An arginine stands on a loop of the target, a DUF1934 domain-containing protein from Listeriaceae, beside strands that mix nonpolar side chains with acidic ones. A 63-residue minibinder meets this surface mainly through its second and third helices and its C-terminal tail. All structures and binding changes described here are computed, not measured.

The target sequence is: MSNKEKTPVQLRLRTISKQEMEEECTEMAASGVFYLDHTTGSRYLHYEEEQEAGVIRTVLKITDQEVLLMRSGAVNMRMHFFRERKRSTISVDYGAGKLMMESELLNIEEAYVQDEVFSGKIEFQYELLDRGVNIGLFDVSMILEEDKE

The starting binder is: MSELEKAVAELRRVANDGEPMTPEKLKRILQLTQKVSDLAEEEGDVAALKEAVKTLIDVLKGF

Co-folded model of the target and the binder:
């Protein structure tokens, strides 16, 4: 049993979307787990959210080369970002088909502090495109605090 | 009405019908979004494309 191998966290997530001249902000809170895979150096965040259509489970994987975000359950989607500035894919699988879009990661910052308790901050910005058409700009902010209980 | 106009109207209707977001409704919205996206690309209608994706993002509560 290793109580420091995976760190229970409270997550506060904020997304700011800028589409045309319109800006929207969404926020949510969730319980999750953060851990570092010592073999690969990959950082993982797992969390669940309850939406009206059902539970969505999210896995965020961050490496020195890429960021992968997968949501499954009521929604099945995969967002793959490269830390180098290049186009990558987003897919949303709805059973009868798959909606495909493109994205480009503009920046990502991570900060982790392990004093008496763990805390972390993950922030990234990306563009969303559909068949070469720029749809919008998205800023994602994730604040992680160790769940002491 | 063109096929695109019909698809956009149906997407708006389903997305704004005030009914609970069931898995079936979400699937329908995703199908309509794909249909609008395909038709808008064929016609070069950037506004319809952006509207469909905006509707999707709102329904998914972001990405």

That arginine, the target's Arg131, forms salt bridges with binder Asp38 and Glu41 on helix 2. Binder helix 3 lies across the target's Met101, Ile135 and Phe138 and reaches its acidic Glu20, Glu22 and Glu24. Each trial modifies the best design so far, called the parent, and is compared with it.

Trial 1 makes the substitutions K61R and F63Y in the tail, and the complex is predicted to form about as readily as before. Binder Arg61 trades the lysine's contact with target Gln51 for a salt bridge to Glu24. Binder Tyr63 leaves the target's Met77, Met79 and Met101, where phenylalanine rests, and hydrogen-bonds to the backbone of Val75. The whole binder shifts, apparently exchanging one set of interactions for another of similar worth. The parent is kept.

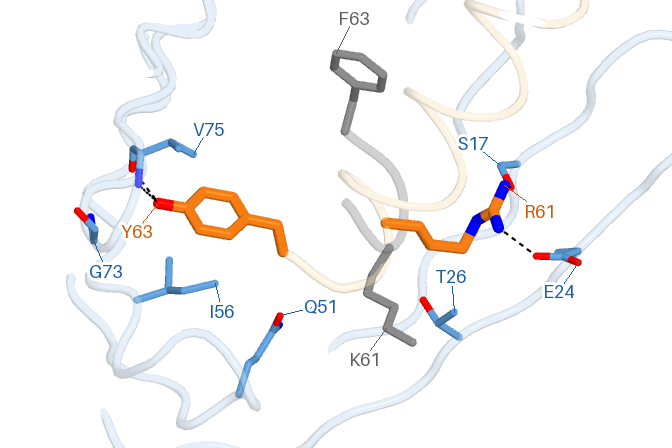
K61R and F63Y near target Glu24, Thr26, Gln51 and Val75, with the old binder laid onto the new pose, old side chains gray, new ones orange and target residues blue. Each close-up shows one of several predicted models, with close polar atoms joined by dashes; only those that persist from model to model count as bonds in the text.

Trial 2, K54Q on helix 3, is probably a neutral change for predicted binding. The binder's lysine pairs with target Glu22 and Glu24, whereas glutamine hydrogen-bonds to target Gln19. Binder Gln34 also gains hydrogen bonds to target Tyr94 and the Lys98 backbone. These may offset the lost salt bridges, and the substitution is not adopted.

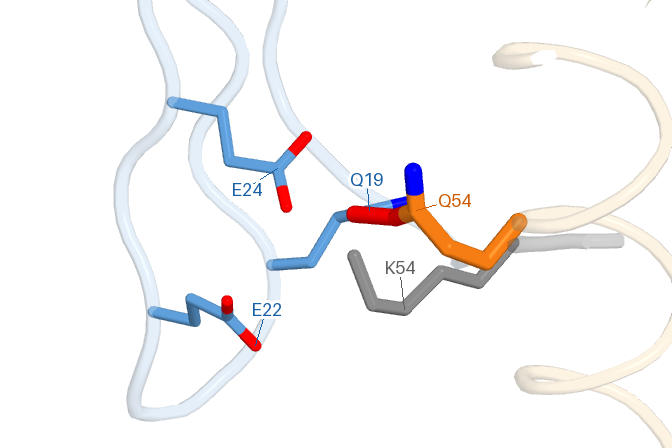
K54Q beside target Gln19, Glu22 and Glu24.

Trial 3 combines L26M on helix 2 with K54V, and the calculation flags a possible loss of affinity. In the parent, Leu26 only grazes the target's Ala53, Ala74 and Val75, while Lys54 faces glutamates. The variant cannot be placed reliably on the target, so there are no new contacts to interpret and neither substitution can be singled out. Both are dropped.

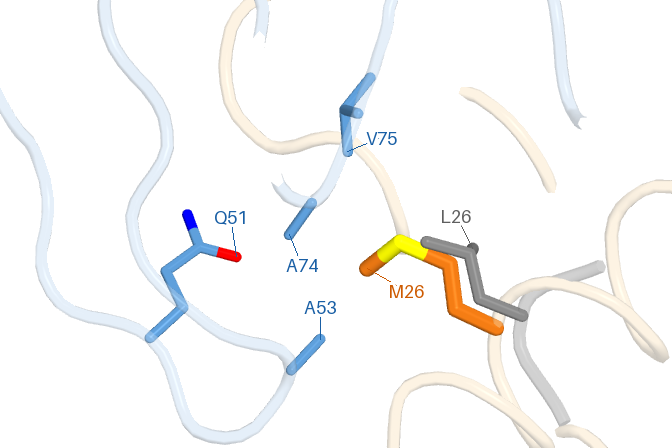
L26M with target Gln51, Ala53, Ala74 and Val75.

Trial 4 introduces K50D on helix 3, and in the modelled complex this variant binds far less favorably than the parent. Binder Lys50 lies against target Glu20, so aspartate would bring like charges together. Repulsion is a plausible cause, although the variant yields no dependable structure to confirm it. Lysine stays.

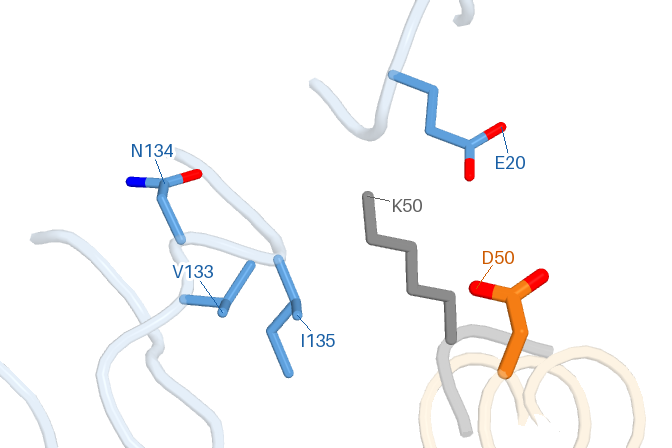
K50D with target Glu20, Val133, Asn134 and Ile135.

Trial 5 gives the binder L49H on helix 3, making it a stronger predicted candidate than the parent. Leucine rests against the target's Asp130 and Val133. Histidine keeps those contacts, reaches target Arg131 and hydrogen-bonds to Asp130, while binder Ser37 gives up its own bond to that aspartate. A ring that can both pack and donate a hydrogen bond probably suits this charged spot better than plain hydrocarbon does. The variant becomes the parent.

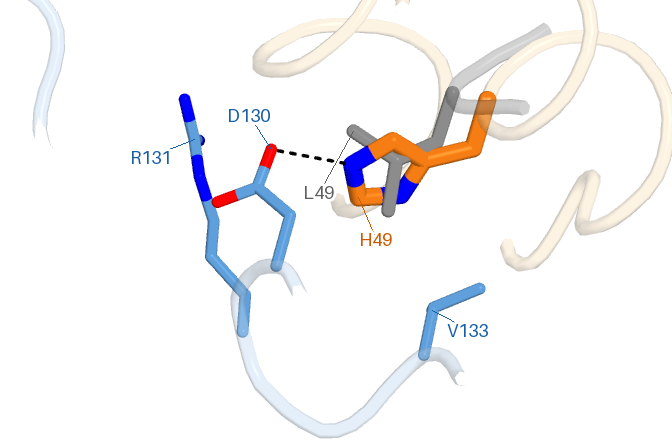
L49H beside target Asp130, Arg131 and Val133.

Trial 6 places S37H on helix 2, and predicted binding worsens sharply. The binder's serine now only brushes target Asp130 and Arg131, whereas histidine hydrogen-bonds to Asp130 and touches Leu99. However, binder Asp38 loses its salt bridge to target Arg131, and binder Leu30 loses target Val92 and Leu99. The larger side chain seems to gain its contacts at its neighbors' expense, and serine is retained.

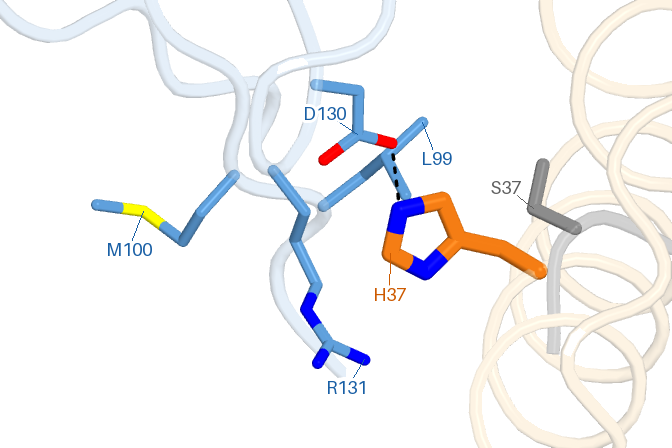
S37H among target Leu99, Met100, Asp130 and Arg131.

In trial 7 the binder undergoes L26F, and its complex is expected to form less readily. Phenylalanine settles against target Val75, which leucine scarcely reaches. Meanwhile binder Leu60 loses that same valine, and binder Met21 loses its packing with target Glu52 and its backbone hydrogen bond with Ala53. These losses may outweigh the local gain, and the parent stands.

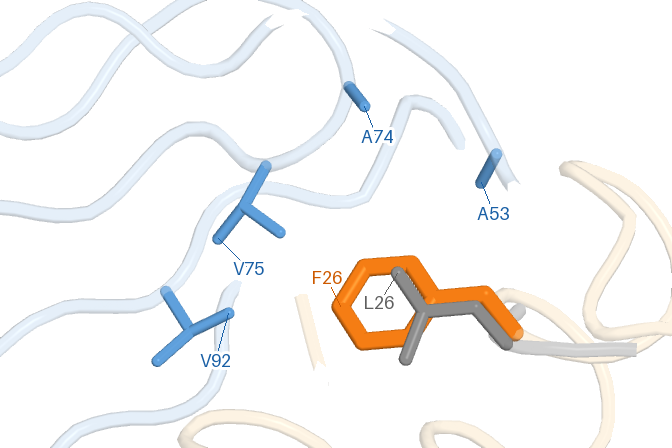
L26F near target Ala53, Ala74, Val75 and Val92.

Trial 8, pairing K54H with L60Q on helix 3, probably gives a worse binder according to the prediction. Binder His54 exchanges a salt bridge with target Glu24 for hydrogen bonds to Gln19 and the Ile135 backbone. Binder Gln60 still touches target Val75, but its backbone hydrogen bond moves from Arg71 to Gln51. Either the lost charge or a polar amide in place of leucine could be responsible, and neither substitution is kept.

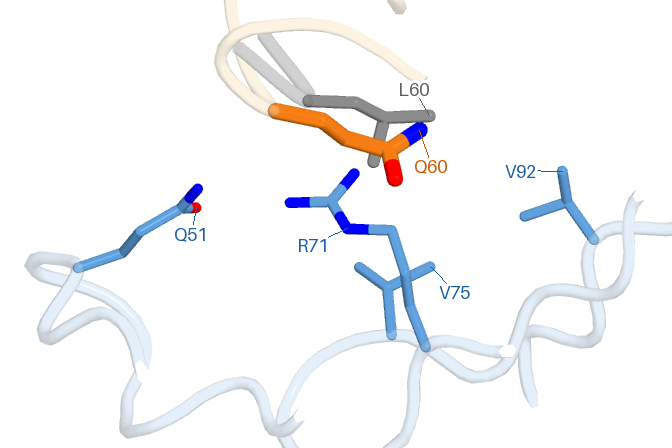
L60Q with target Gln51, Arg71, Val75 and Val92.

Trial 9 makes Q31A on helix 2, which registers as having little effect on computed affinity. Alanine touches target Tyr94 just as glutamine does, suggesting that the amide contributes little. The parent is unchanged.

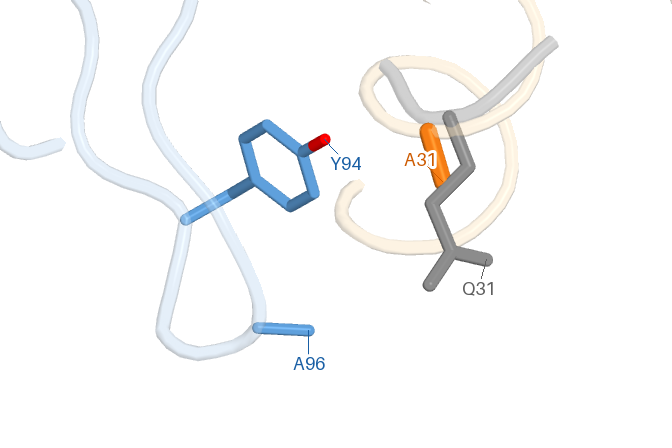
Q31A beside target Tyr94 and Ala96.

Trial 10 introduces V53I on helix 3, and the modelled variant binds more favorably than the parent. The binder's valine contacts target Ile135, while isoleucine, one carbon larger, spans Ile135 and Met101. It probably fills this nonpolar space more completely. The substitution joins L49H in the new parent.

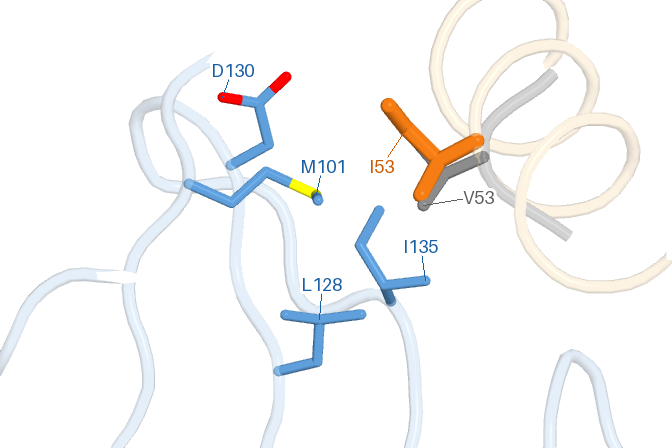
V53I among target Met101, Leu128, Asp130 and Ile135.

Trial 11 gives the binder P23A on helix 2, producing a candidate comparable to the parent in predicted binding. Proline and alanine each make only glancing contact with target Ala53, so little seems to depend on this side chain. Binder Ile57 loses target Leu128 without evident cost. Proline stays.

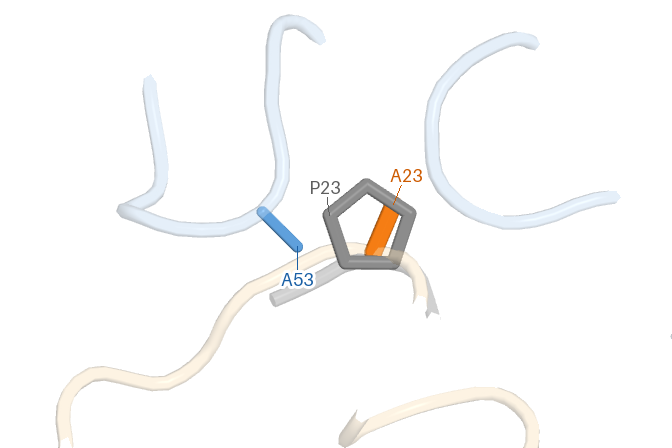
P23A near target Ala53.

Trial 12 combines Q34M on helix 2 with I53H, and predicted binding holds. Binder Met34 lies against the target's Tyr94, Lys98 and Leu99, which glutamine only skims. Binder His53 keeps target Met101 and Ile135 and adds Leu99 and a hydrogen bond to Asp130. In return, binder Thr33 and Leu56 lose target Leu99, and binder His49 no longer packs against Asp130. Contacts appear to be redistributed without net benefit, and the pair is not carried forward.

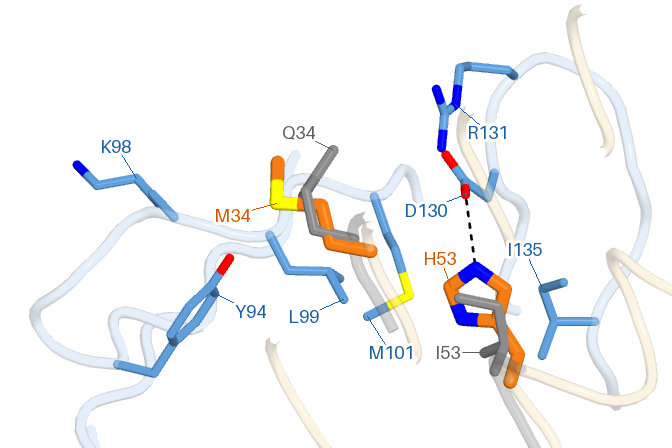
Q34M and I53H with target Tyr94, Lys98, Leu99, Met101, Asp130 and Ile135.

In trial 13 the binder undergoes L26Y and F63I, and its complex is predicted to form more readily. Binder Tyr26 makes fuller contact with target Val75 than leucine does. In the tail, Phe63 rests on the target's Met77, Met79 and Met101. Its replacement, Ile63, keeps Met79, nestles among target Leu13, Leu69, Tyr126 and Val140, and hydrogen-bonds to Tyr126 through its backbone. A branched aliphatic side chain may fit this pocket better than a flat ring. The poor showing of the similar L26F points toward F63I as the source of the gain, but neither substitution is tested alone. Both enter the parent.

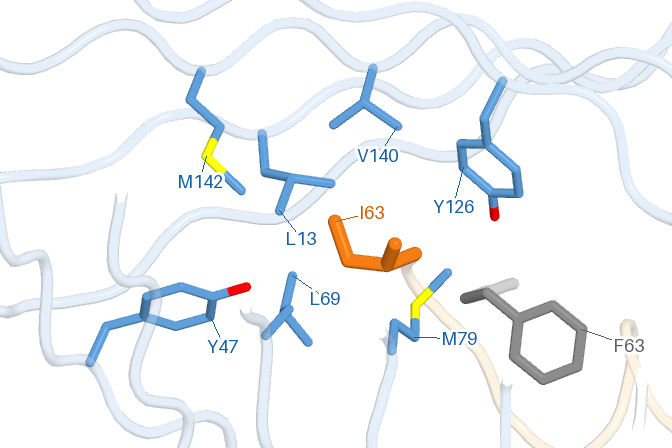
F63I among target Leu13, Leu69, Met79, Tyr126 and Val140.

Trial 14, Q34L, is predicted to give a much worse binder. In this parent Gln34 lies against target Leu99, whereas leucine leaves it and barely reaches Tyr94. Binder Leu30 also loses target Leu99, and binder Leu56 loses target Met101. Leucine's branched shape may fit poorly here and loosen the nearby packing, despite its greater hydrophobicity. It is discarded.

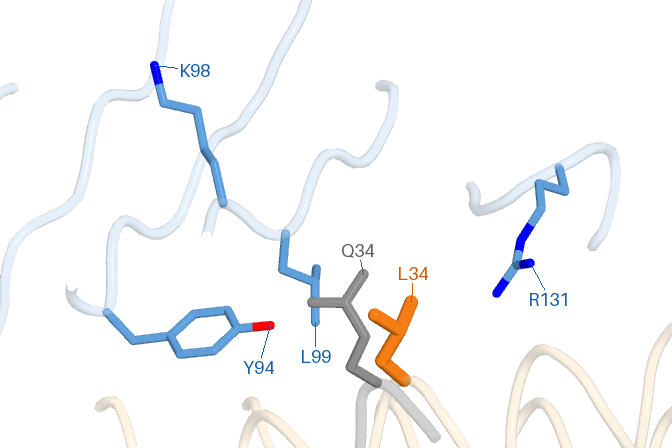
Q34L with target Tyr94, Lys98, Leu99 and Arg131.

Trial 15 makes Q34D, and the calculation signals a possible drop in affinity. Aspartate preserves the contact with target Leu99 and adds a salt bridge to Arg131, while binder Ile63 loses target Leu13. The contacts do not fully explain the result, though another acid may be unwelcome near the binder's Asp38 and Glu41. Glutamine remains.

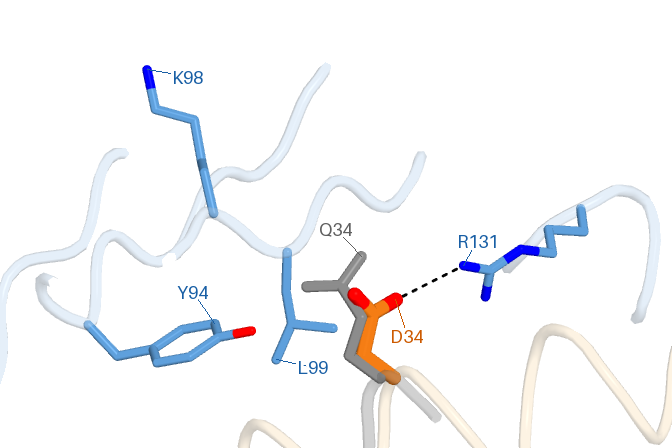
Q34D beside target Tyr94, Lys98, Leu99 and Arg131.

Trial 16 applies Q31A to the current parent, and in the modelled complex the variant binds about as favorably. Contact with target Tyr94 again survives the shortening, in agreement with trial 9. The parent is kept.

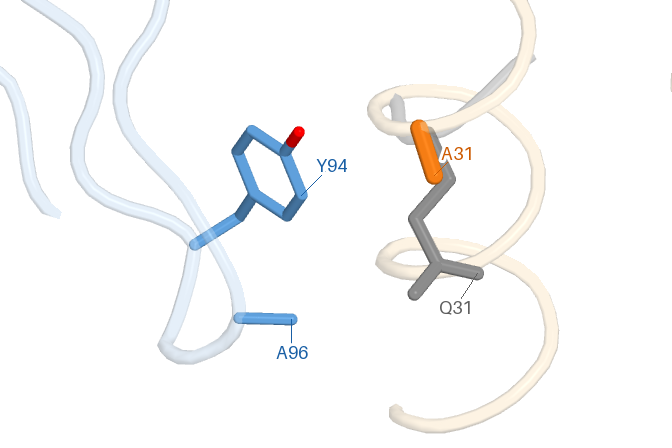
Q31A with target Tyr94 and Ala96.

Trial 17 gives the binder P23A and I53V, making it a weaker predicted candidate than the parent. Binder Ala23 loses proline's faint contact with target Ala53, and binder Val53 retains target Ile135 but no longer reaches Met101. Since P23A alone is neutral in trial 11 and I53V reverses trial 10, the smaller side chain at position 53 is the likelier cause. Neither substitution is adopted.

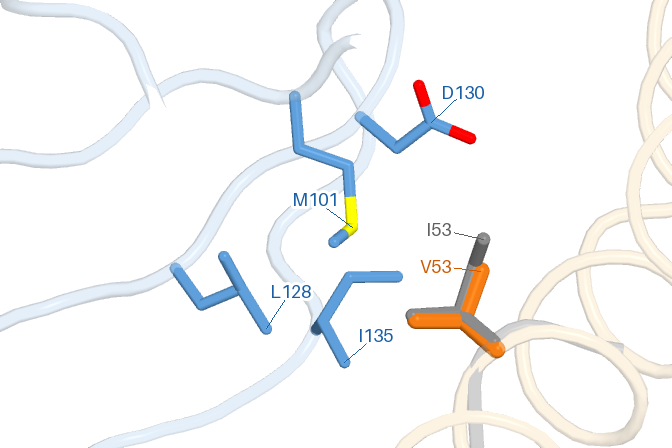
I53V among target Met101, Leu128, Asp130 and Ile135.

The best design is therefore the one from trial 13, which carries L26Y, L49H, V53I and F63I. It is predicted to bind far better than the starting binder, and its interface is modelled with confidence.

Its sequence is: MSELEKAVAELRRVANDGEPMTPEKYKRILQLTQKVSDLAEEEGDVAAHKEAIKTLIDVLKGI

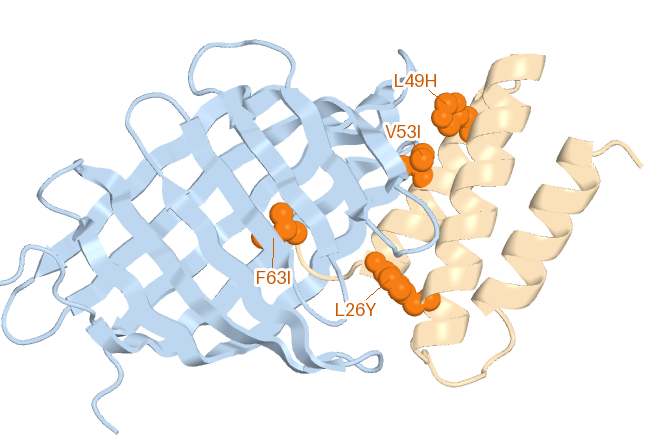
The final complex, with the target pale blue, the binder pale orange and the side chains that differ from the start shown as orange spheres.

Against this target, the predictions favor well-fitted aliphatic side chains on the nonpolar strands. Binder Ile53 spans target Met101 and Ile135, supported by binder Leu30, Leu56, Ile57 and Leu60. Binder Ile63, favored in combination with Tyr26, occupies the pocket around target Leu69 and Tyr126. The charged parts of the site call for polar partners: histidine at binder position 49 for target Asp130, acids at 38 and 41 for target Arg131, and lysine at 50 for target Glu20. Glutamine is preferred at binder position 34, whereas 54 accepts lysine or glutamine, and 23 and 31 tolerate alanine.

The predictions disfavor aspartate at binder position 50, histidine in place of the small serine at 37, leucine or aspartate at 34, phenylalanine on its own at 26, and shortening 53 to valine. Several of these make an attractive new contact while others are lost, so a side chain suits this target only if the surrounding interface can accommodate it.